Designing a minibinder against the HpaR regulator

The surface this binder covers on HpaR, the homoprotocatechuate degradation operon regulator from Alphaproteobacteria, is mostly helical. A hydrophobic patch near the target's N-terminus adjoins a polar stretch rich in arginine, glutamate and glutamine.

Target sequence: MEARLTNPPETNRSLPIALLRAREKVMGPIRTMLSDVGVTEQQWRVLRVLNERGTLDPTEIAERSCLLLPSLTRILQTLEGKELITRAPHPTDRRKQLVTITQAGRQLIVDNMEESRRLNAWLKESFGNEKLEQLLDLLNELDTLERT

Starting binder, 70 residues: ESLFEKMLRAADKEGVPDRLKTPEEIEDWLVKNFAPEAAKEMGAEQAKERLAELGEQFHAIFQYLRSLRQ

Predicted structure:
Amino acid sequence: MEARLTNPPETNRSLPIALLRAREKVMGPIRTMLSDVGVTEQQWRVLRVLNERGTLDPTEIAERSCLLLPSLTRILQTLEGKELITRAPHPTDRRKQLVTITQAGRQLIVDNMEESRRLNAWLKESFGNEKLEQLLDLLNELDTLERT
Amino acid sequence: ESLFEKMLRAADKEGVPDRLKTPEEIEDWLVKNFAPEAAKEMGAEQAKERLAELGEQFHAIFQYLRSLRQ
């Protein structure tokens, strides 16, 4: 059998697979918390962006939350139905919408931010603060690479 | 063993990287084989979102792995 996803040494040294595994480790506890809260991970990311940045148009939300625009459209519809956001016409372009988090949406974030803080503290204590900073530096450096 | 590890191992065992070529095919395979367990672990809404996301992510990884064989 050729190089396997789970067995050969090269699978563990595949950067895209390693990134998926690491993301799953970090995000797993957050997904568990979110299932009790009634929002998904992607919905939570959108709420976080709006809570931090204020009223935004969908294009900017998509960019900051790392979502494709079609996915964001569905998420905004769901969040509006849950009364966690509102939408209003853009003041200078009626074809555009502006999105604002509601007080209920802000309260949902406040009530659940503690788990995010615990995850960060756990990472610092378990993985090591120096290693975490080194990892973040390397990930930021990787993010600057360009293909020609 | 986590659910994610089970998915990777099953994909390897069933030759998914060579057999399924689109994100939709991979997502359908993930739903067929893992939806009940994922829903139990993270709730139905979260599981649906996650399995669709994994379809895209596995597709991208399989394309990347094939590119290394050039």
């Amino acid at each position: 059998m050729e190089a396997r996803l789970t067995n050969p040494p090269e699978t563990n040294r595949s950067l895209p697979i390693a990134l998926l595994r690491a993301r799953e480790k970090v995000m797993g506890p957050i997904r568990t918390m979110l299932s009790d809260v009634g929002v998904t991970e992607q919905q939570w990311r959108v709420l976080r962006v709006l809570n931090e940045r204020g009223t935004l148009d969908p294009t900017e939300i998509a960019e900051r939350s790392c979502l494709l625009l079609p996915s964001l459209t569905r998420i905004l519809q769901t969040l509006e139905g849950k009364e966690l956001i509102t939408r209003a016409p853009h003041p200078t372009d009626r074809r555009k919408q502006l999105v604002t988090i509601t007080q209920a949406g802000r309260q949902l974030i406040v009530d659940n931010m503690e788990e995010s803080r615990r995850l960060n503290a756990w990472l610092k204590e378990s993985f090591g603060n120096e290693k975490l900073e080194q990892l973040l530096d390397l990930l930021n450096e990787l993010d600057t690479l360009e293909r020609t | 063993e986590s659910l994610f590890e089970k998915m990777l191992r099953a994909a390897d065992k069933e030759g998914v990287p060579d057999r399924l070529k689109t994100p939709e095919e991979i997502e359908d395979w993930l739903v067929k084989n893992f939806a009940p367990e994922a829903a139990k672990e993270m709730g139905a809404e979260q599981a649906k979102e996650r399995l669709a996301e994994l379809g895209e992510q596995f597709h991208a990884i399989f394309q990347y792995l094939r590119s290394l064989r050039q």

The binder's first and third helices make the starting contacts. All structures and binding outcomes here are computed predictions, not measurements. Each variant mutates the current lead, initially the starting binder, and is compared with it.

1. M7A/R50Y changes Met7, which has no steady target contact, and Arg50, which forms a salt bridge with target Glu24 but sits close to target Arg23 and Arg31. The variant is predicted to strengthen binding and becomes the current lead. Tyr50 hydrogen-bonds to Glu24 and packs against it and Arg31, while binder Glu53 gains a salt bridge to target Arg45. Relief of charge repulsion is a plausible reason, though M7A may contribute.

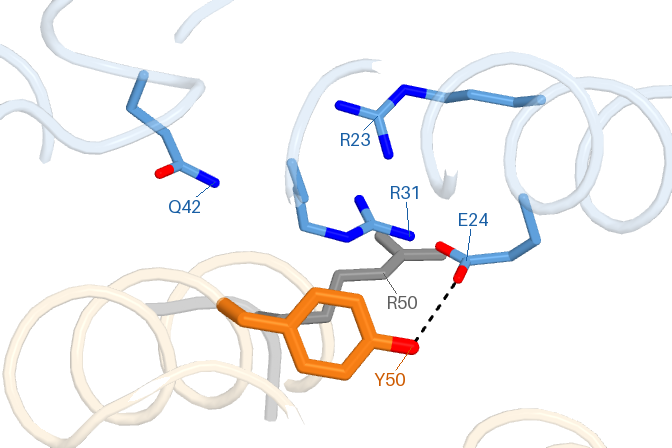
R50Y beside target Arg23, Glu24 and Arg31, with the old side chain gray, the new one orange and target residues blue. Throughout, dashed lines are the polar contacts of just the one model drawn; a bond that most other predictions lack is treated as absent in the text.

2. E49P replaces a third-helix glutamate that hydrogen-bonds to target Thr40 and Gln43. It comes out far behind in the prediction. Proline still rests on Thr40 but makes neither bond, and binder Glu45 loses its contacts with both residues. Proline probably also strains the helix.

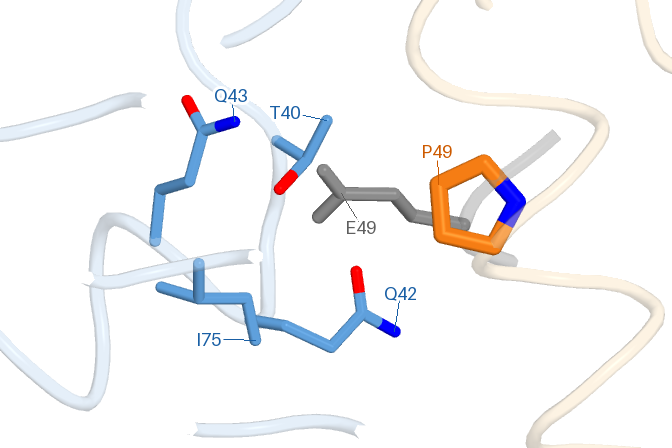
E49P with target Thr40, Gln42 and Gln43.

3. A52S/E56V alters Ala52, which makes no consistent contact, and Glu56, which packs on target Leu68 and hydrogen-bonds to target Ser71. The pair is predicted to diminish binding. Ser52 only grazes target Arg74, and Val56 keeps the packing without the hydrogen bond, a loss that may explain the result.

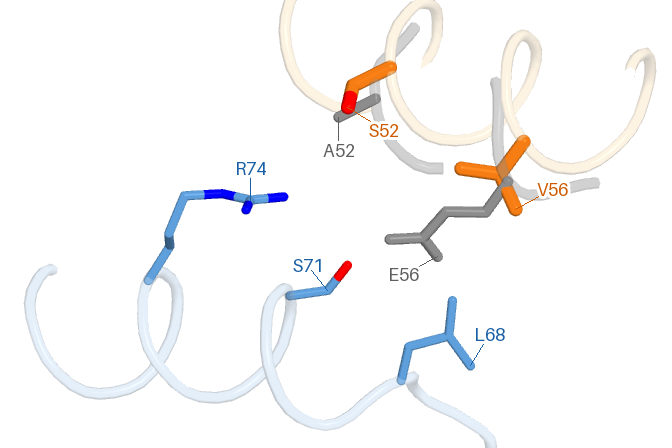
E56V and A52S near target Leu68, Ser71 and Arg74.

4. F4Y/E5Y/Y50R changes Phe4, which lies against target Leu20, Arg21 and Glu24; Glu5, which pairs with Arg21; and Tyr50, the partner of Glu24 and Arg31. The variant is far inferior by the score, and no reliable binding arrangement emerges. Losing a salt bridge while returning a positive charge to an arginine-rich surface could be responsible.

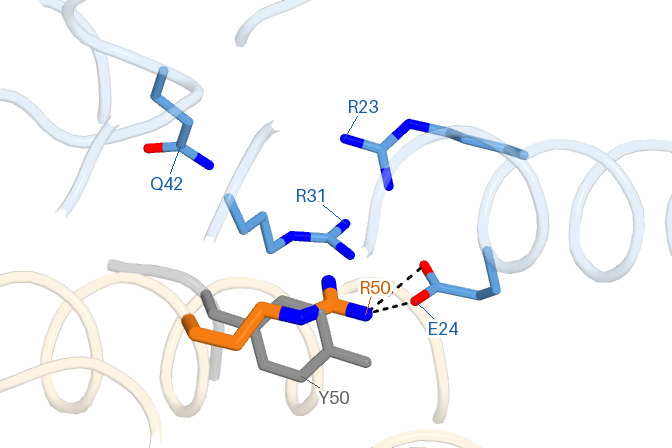
Y50R with target Arg23, Glu24 and Arg31.

5. L8N/Y50F substitutes Leu8, which just brushes target Arg21, and removes the Tyr50 hydroxyl, which bonds to target Glu24. This is expected to be a weaker binder. Phe50 keeps the ring packing but loses the bond, and Asn8 lightly touches target Thr11 and Arg21. The hydroxyl may matter, although a polar residue at position 8 could also be costly.

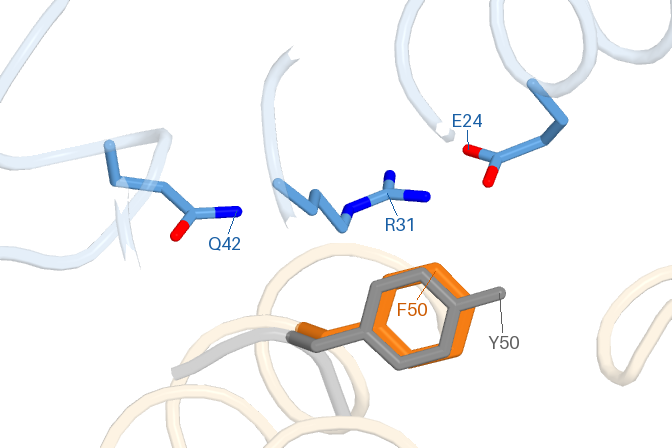
Y50F with target Glu24, Arg31 and Gln42.

6. E49D shortens by one carbon the side chain that hydrogen-bonds to target Thr40 and Gln43. It is predicted to boost binding and becomes the current lead. Asp49 keeps both bonds and adds packing against target Gln42. The shorter, less flexible acid seems to fit this polar site more closely.

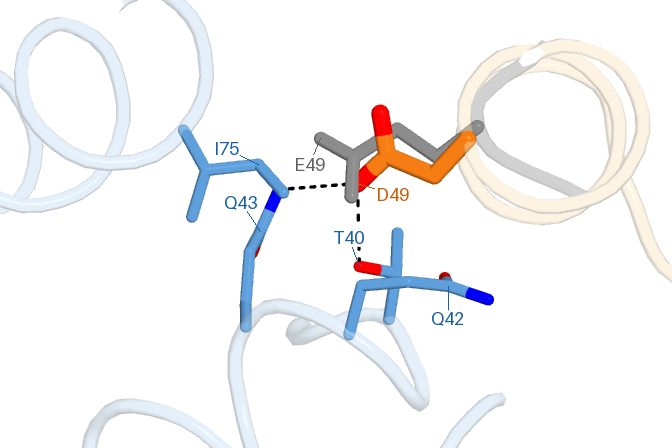
E49D with target Thr40, Gln42 and Gln43.

7. E5D/E53Q shortens Glu5, the partner of target Arg21, and neutralizes Glu53. The latter forms salt bridges with target Arg23 and Arg45 and contacts Gln42 and Leu67, despite lying near the like-charged Glu41. The prediction puts this variant far behind. Asp5 keeps its salt bridge, whereas Gln53 trades both of its own for hydrogen bonds to Arg23 and Glu41 and leaves Leu67. Lost charge pairing is the likely cost.

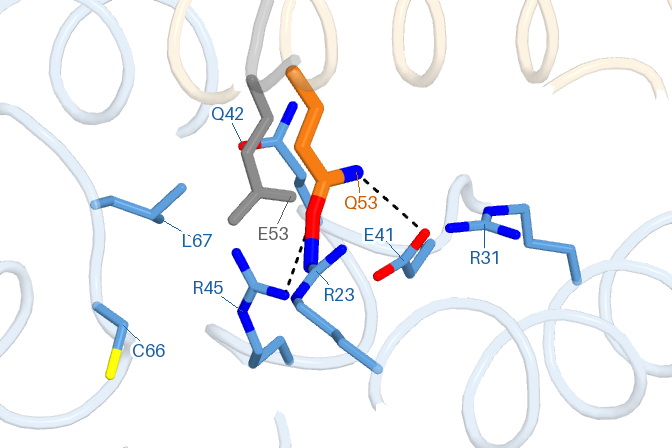
E53Q among target Arg23, Glu41, Gln42 and Arg45.

8. E5D alone shortens the residue that packs and pairs with target Arg21. Predicted binding is essentially unchanged, and the lead keeps Glu5. Asp5 retains the salt bridge without the packing, while binder Leu8 settles against target Thr6 and Ile17. Either acid appears to serve here, which points to E53Q as the source of the previous variant's drop.

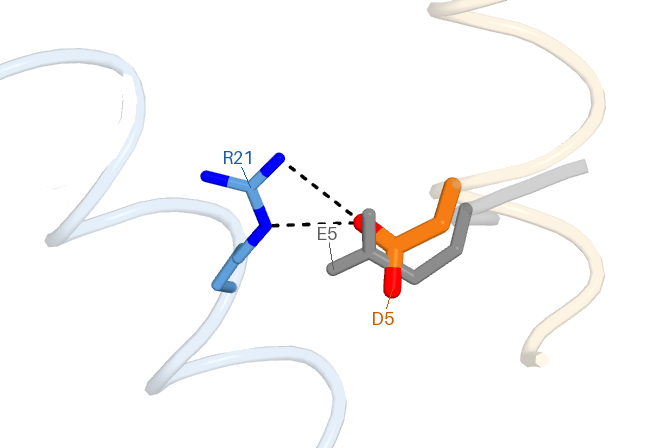
E5D beside target Arg21.

9. F4R/E5F/E53Q replaces Phe4, which covers target Leu20, Arg21 and Glu24, and the two glutamates that pair with target Arg21, Arg23 and Arg45. It is expected to be a much weaker binder, and its placement on the target is uncertain. E53Q is already suspect, and swapping an acid for an arginine's neighborhood of positive charge at positions 4 and 5 plausibly adds repulsion from Arg21.

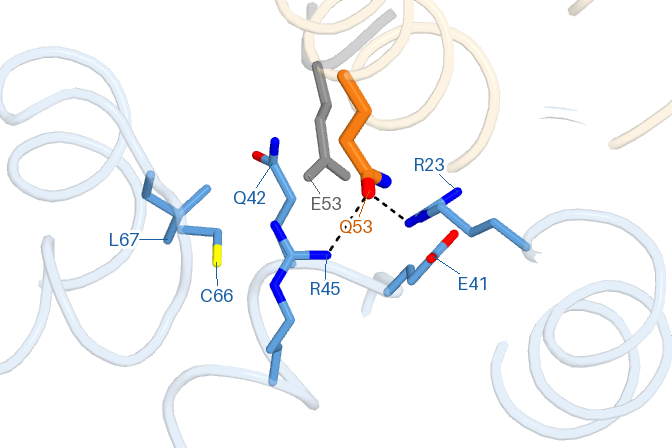
E53Q with target Arg23, Gln42, Arg45 and Leu67.

10. E5Q/E45R changes Glu5, paired with target Arg21, and Glu45, which pairs with target Lys82, bonds to Gln43 and packs on Thr40. These mutations are predicted to weaken binding sharply, leaving no dependable model of the complex. Both remove acids that face basic residues, and Arg45 on the binder might repel Lys82, but their effects cannot be separated.

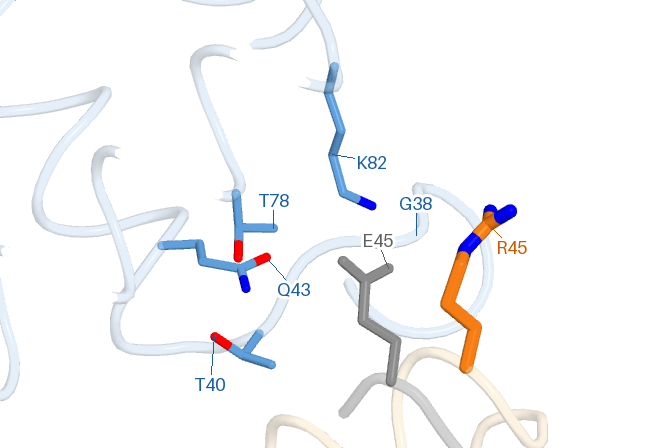
E45R near target Thr40, Gln43 and Lys82.

11. P23W/E53F puts aromatic rings in place of second-helix Pro23, which skims target Leu68, and Glu53, which bridges target Arg23 and Arg45. By the score, the variant is greatly inferior. Trp23 packs on target Leu68 and Pro70, and Phe53 on target Arg23 and Gln42. The added packing apparently cannot make up for the missing salt bridges.

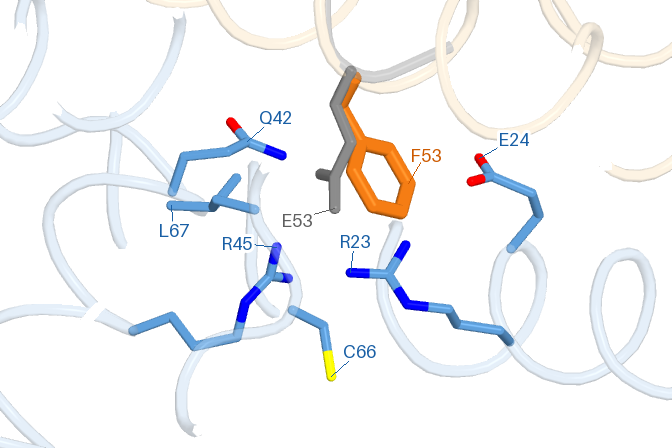
E53F with target Arg23, Gln42 and Arg45.

12. D49E/E56G/Q57P alters three third-helix residues: Asp49, bonded to target Thr40 and Gln43; Glu56, bonded to target Ser71 and the Leu68 backbone; and Gln57, resting on target Leu20. The variant falls far behind in the prediction and has no trustworthy bound position. Reverting to Glu49 undoes an earlier gain, and adjacent glycine and proline residues probably destabilize the helix.

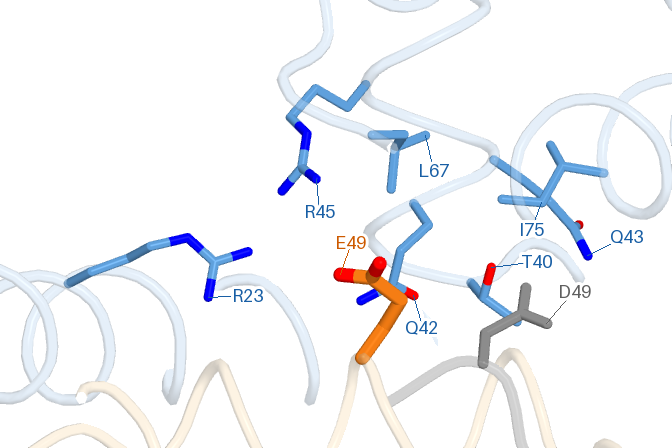
D49E near target Thr40, Gln42 and Gln43, with the variant laid onto the earlier design's pose.

13. E27N/E53D/Q57M changes Glu27, which lacks a steady contact; Glu53, between target Arg23 and Arg45; and Gln57, on target Leu20. The combination is predicted to diminish binding. Asn27 stays uninvolved, Met57 still packs on Leu20, and Asp53 keeps both salt bridges but no longer reaches target Leu67. That shorter reach is a possible cause.

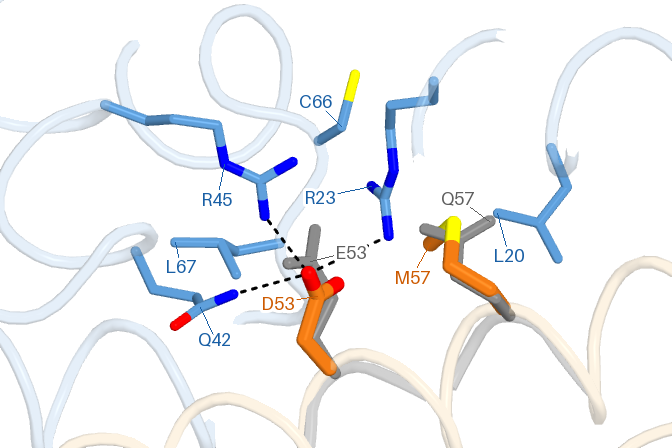
E53D and Q57M with target Leu20, Arg23, Arg45 and Leu67.

14. F4N/E5H/D49S replaces Phe4 and Glu5, which together engage target Leu20, Arg21 and Glu24, and Asp49, bonded to target Thr40 and Gln43. A much weaker binder is expected. Asn4 bonds to the Leu20 backbone but leaves Arg21, His5 offers Arg21 a hydrogen bond in place of a salt bridge, and Ser49 bonds to target Thr40 and Gln42 but not Gln43. Neutral hydrogen bonds seem poor compensation for a ring and two acids.

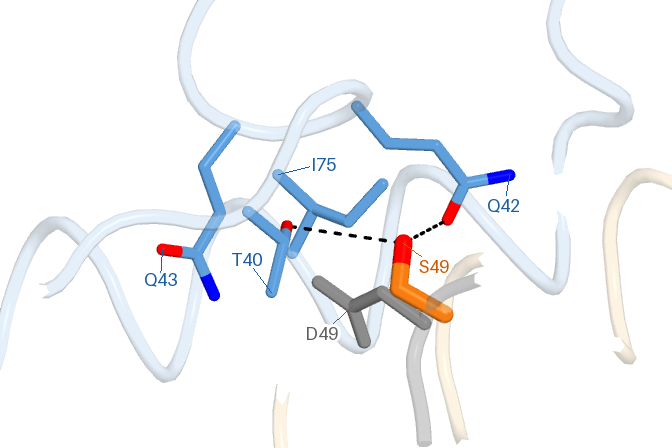
D49S with target Thr40, Gln42 and Gln43.

15. L20M/D28A/I61A changes binder Leu20 and Asp28, neither in steady contact, and Ile61, which packs on target Pro16, Ile17 and Leu20. The variant is superior by the score and becomes the current lead. Ala61 hardly touches that patch, but binder Leu8, Phe58 and Leu65 gain packing on target Ile17, Leu20 and Pro16, respectively. The smaller residue may let its neighbors settle closer, though the other two mutations could contribute.

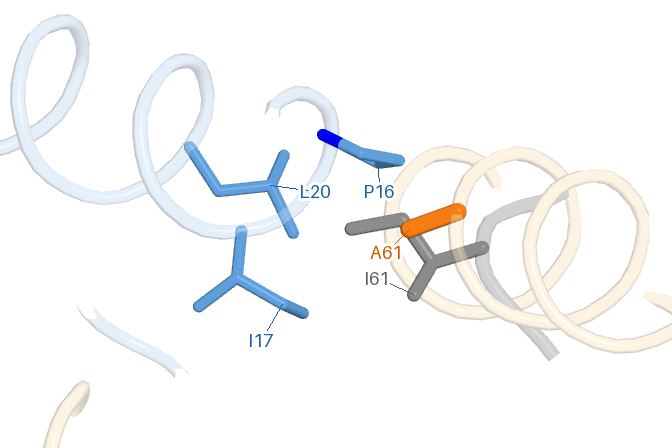
I61A over target Pro16, Ile17 and Leu20.

16. F4Y/E45Q/Y50D alters Phe4, lying on target Leu20, Arg21 and Glu24; Glu45, paired with target Lys82; and Tyr50, bonded to Glu24. It is predicted to weaken binding greatly, with no convincing docked structure. Gln45 cannot form a salt bridge, and Asp50 would replace a ring with a negative charge near Glu24, so either could be at fault, as could Tyr4.

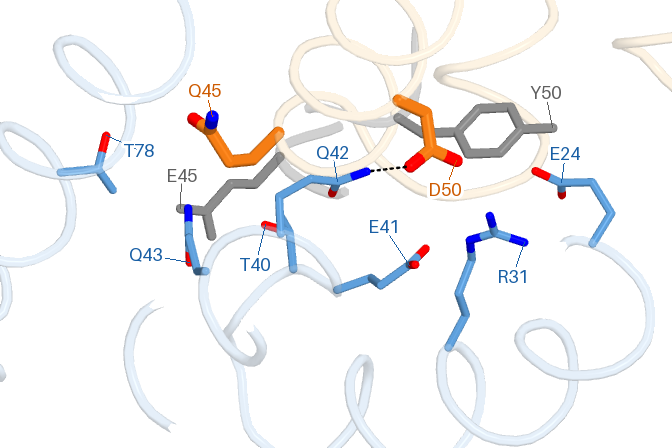
Y50D and E45Q with target Glu24, Arg31, Thr40 and Gln43.

17. Y50L/E53D changes Tyr50, set against target Glu24 and Arg31, and Glu53, which spans target Arg23, Arg45 and Leu67. The pair comes out well behind in the prediction, a large drop. Leu50 makes only glancing contact, while Asp53 keeps its bridge to Arg23, loses Arg45 and Leu67, and lies near the like-charged Glu24. Both replacements appear too short to maintain this network.

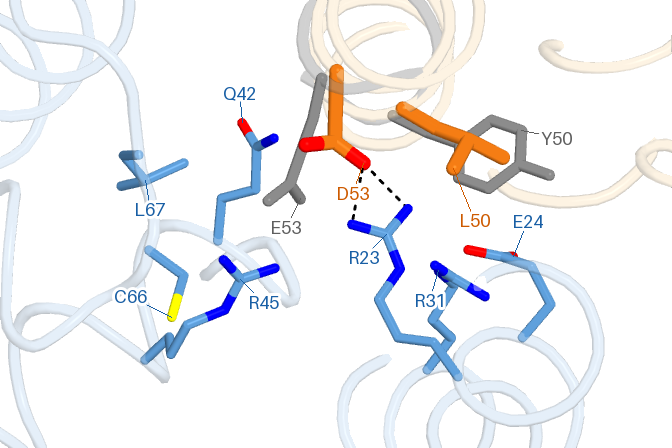
E53D and Y50L with target Arg23, Glu24, Arg31 and Arg45.

18. K13L/E56R replaces Lys13, which has no regular contact, and Glu56, which engages target Leu68 and Ser71. The variant is predicted to diminish binding severely. Leu13 adds no contact, and Arg56 abandons both partners to brush target Gln42. Binder Asp49 also loses its bond to target Gln43, and Glu53 its packing, suggesting that the charge reversal unsettles the surrounding interface.

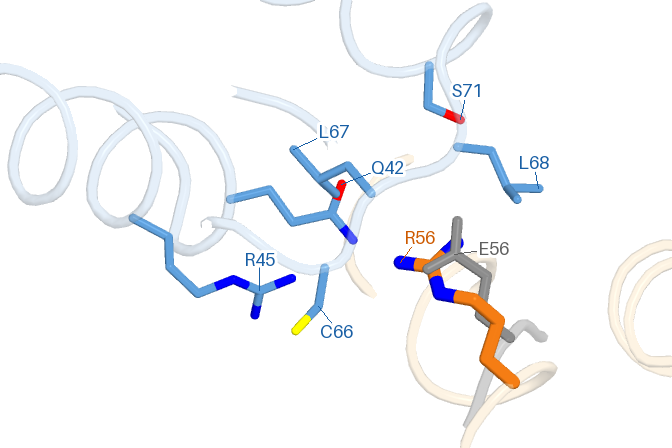
E56R near target Gln42, Arg45, Leu68 and Ser71.

19. P23F/E53D changes Pro23, now packed on target Leu68, and Glu53, which contacts target Arg23, Gln42, Arg45 and Leu67. The result is inferior by the score. Phe23 keeps the Leu68 contact, and Asp53 keeps both salt bridges but again misses Leu67. Every variant with Asp53 shares that loss, which suggests length matters, although E53D is never tested alone.

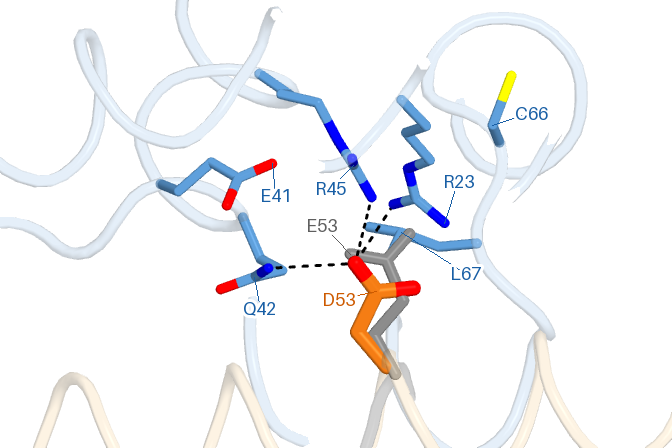
E53D with target Arg23, Gln42, Arg45 and Leu67.

The best design overall is variant 15, which carries M7A/L20M/D28A/E49D/R50Y/I61A. Its modelled interface is confident, and it is predicted to bind far more strongly than the starting binder.

Final sequence: ESLFEKALRAADKEGVPDRMKTPEEIEAWLVKNFAPEAAKEMGAEQAKDYLAELGEQFHAAFQYLRSLRQ

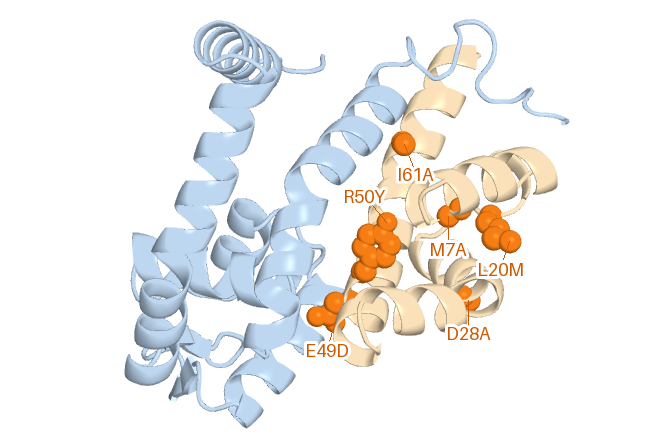
The whole final complex, with the target pale blue, the binder pale orange and side chains that differ from the start as orange spheres.

Against this target, the predictions favor acids along the binder's third helix. Glu53 has the charge to pair with target Arg23 and Arg45 and the length to reach Leu67. Position 49 does best with the shorter aspartate, which bonds to target Thr40 and Gln43 and, in the final model, pairs with Arg74. Glu45 faces target Lys82, and Glu56 engages Leu68 and Ser71. On the first helix, either glutamate or aspartate at position 5 serves target Arg21. Position 50 appears to suit tyrosine, whose ring packs on target Arg31 while its hydroxyl bonds to Glu24.

At the target's hydrophobic patch of Pro16, Ile17 and Leu20, the favored design uses binder Phe4, Leu8, Phe58, Tyr64 and Leu65, with a small alanine at position 61. The predictions argue against neutralizing or reversing the interface acids, placing proline in the third helix, and giving up the ring at position 4 or 50. Most of these preferences come from combined mutations, and the most direct evidence concerns positions 5, 49 and 53.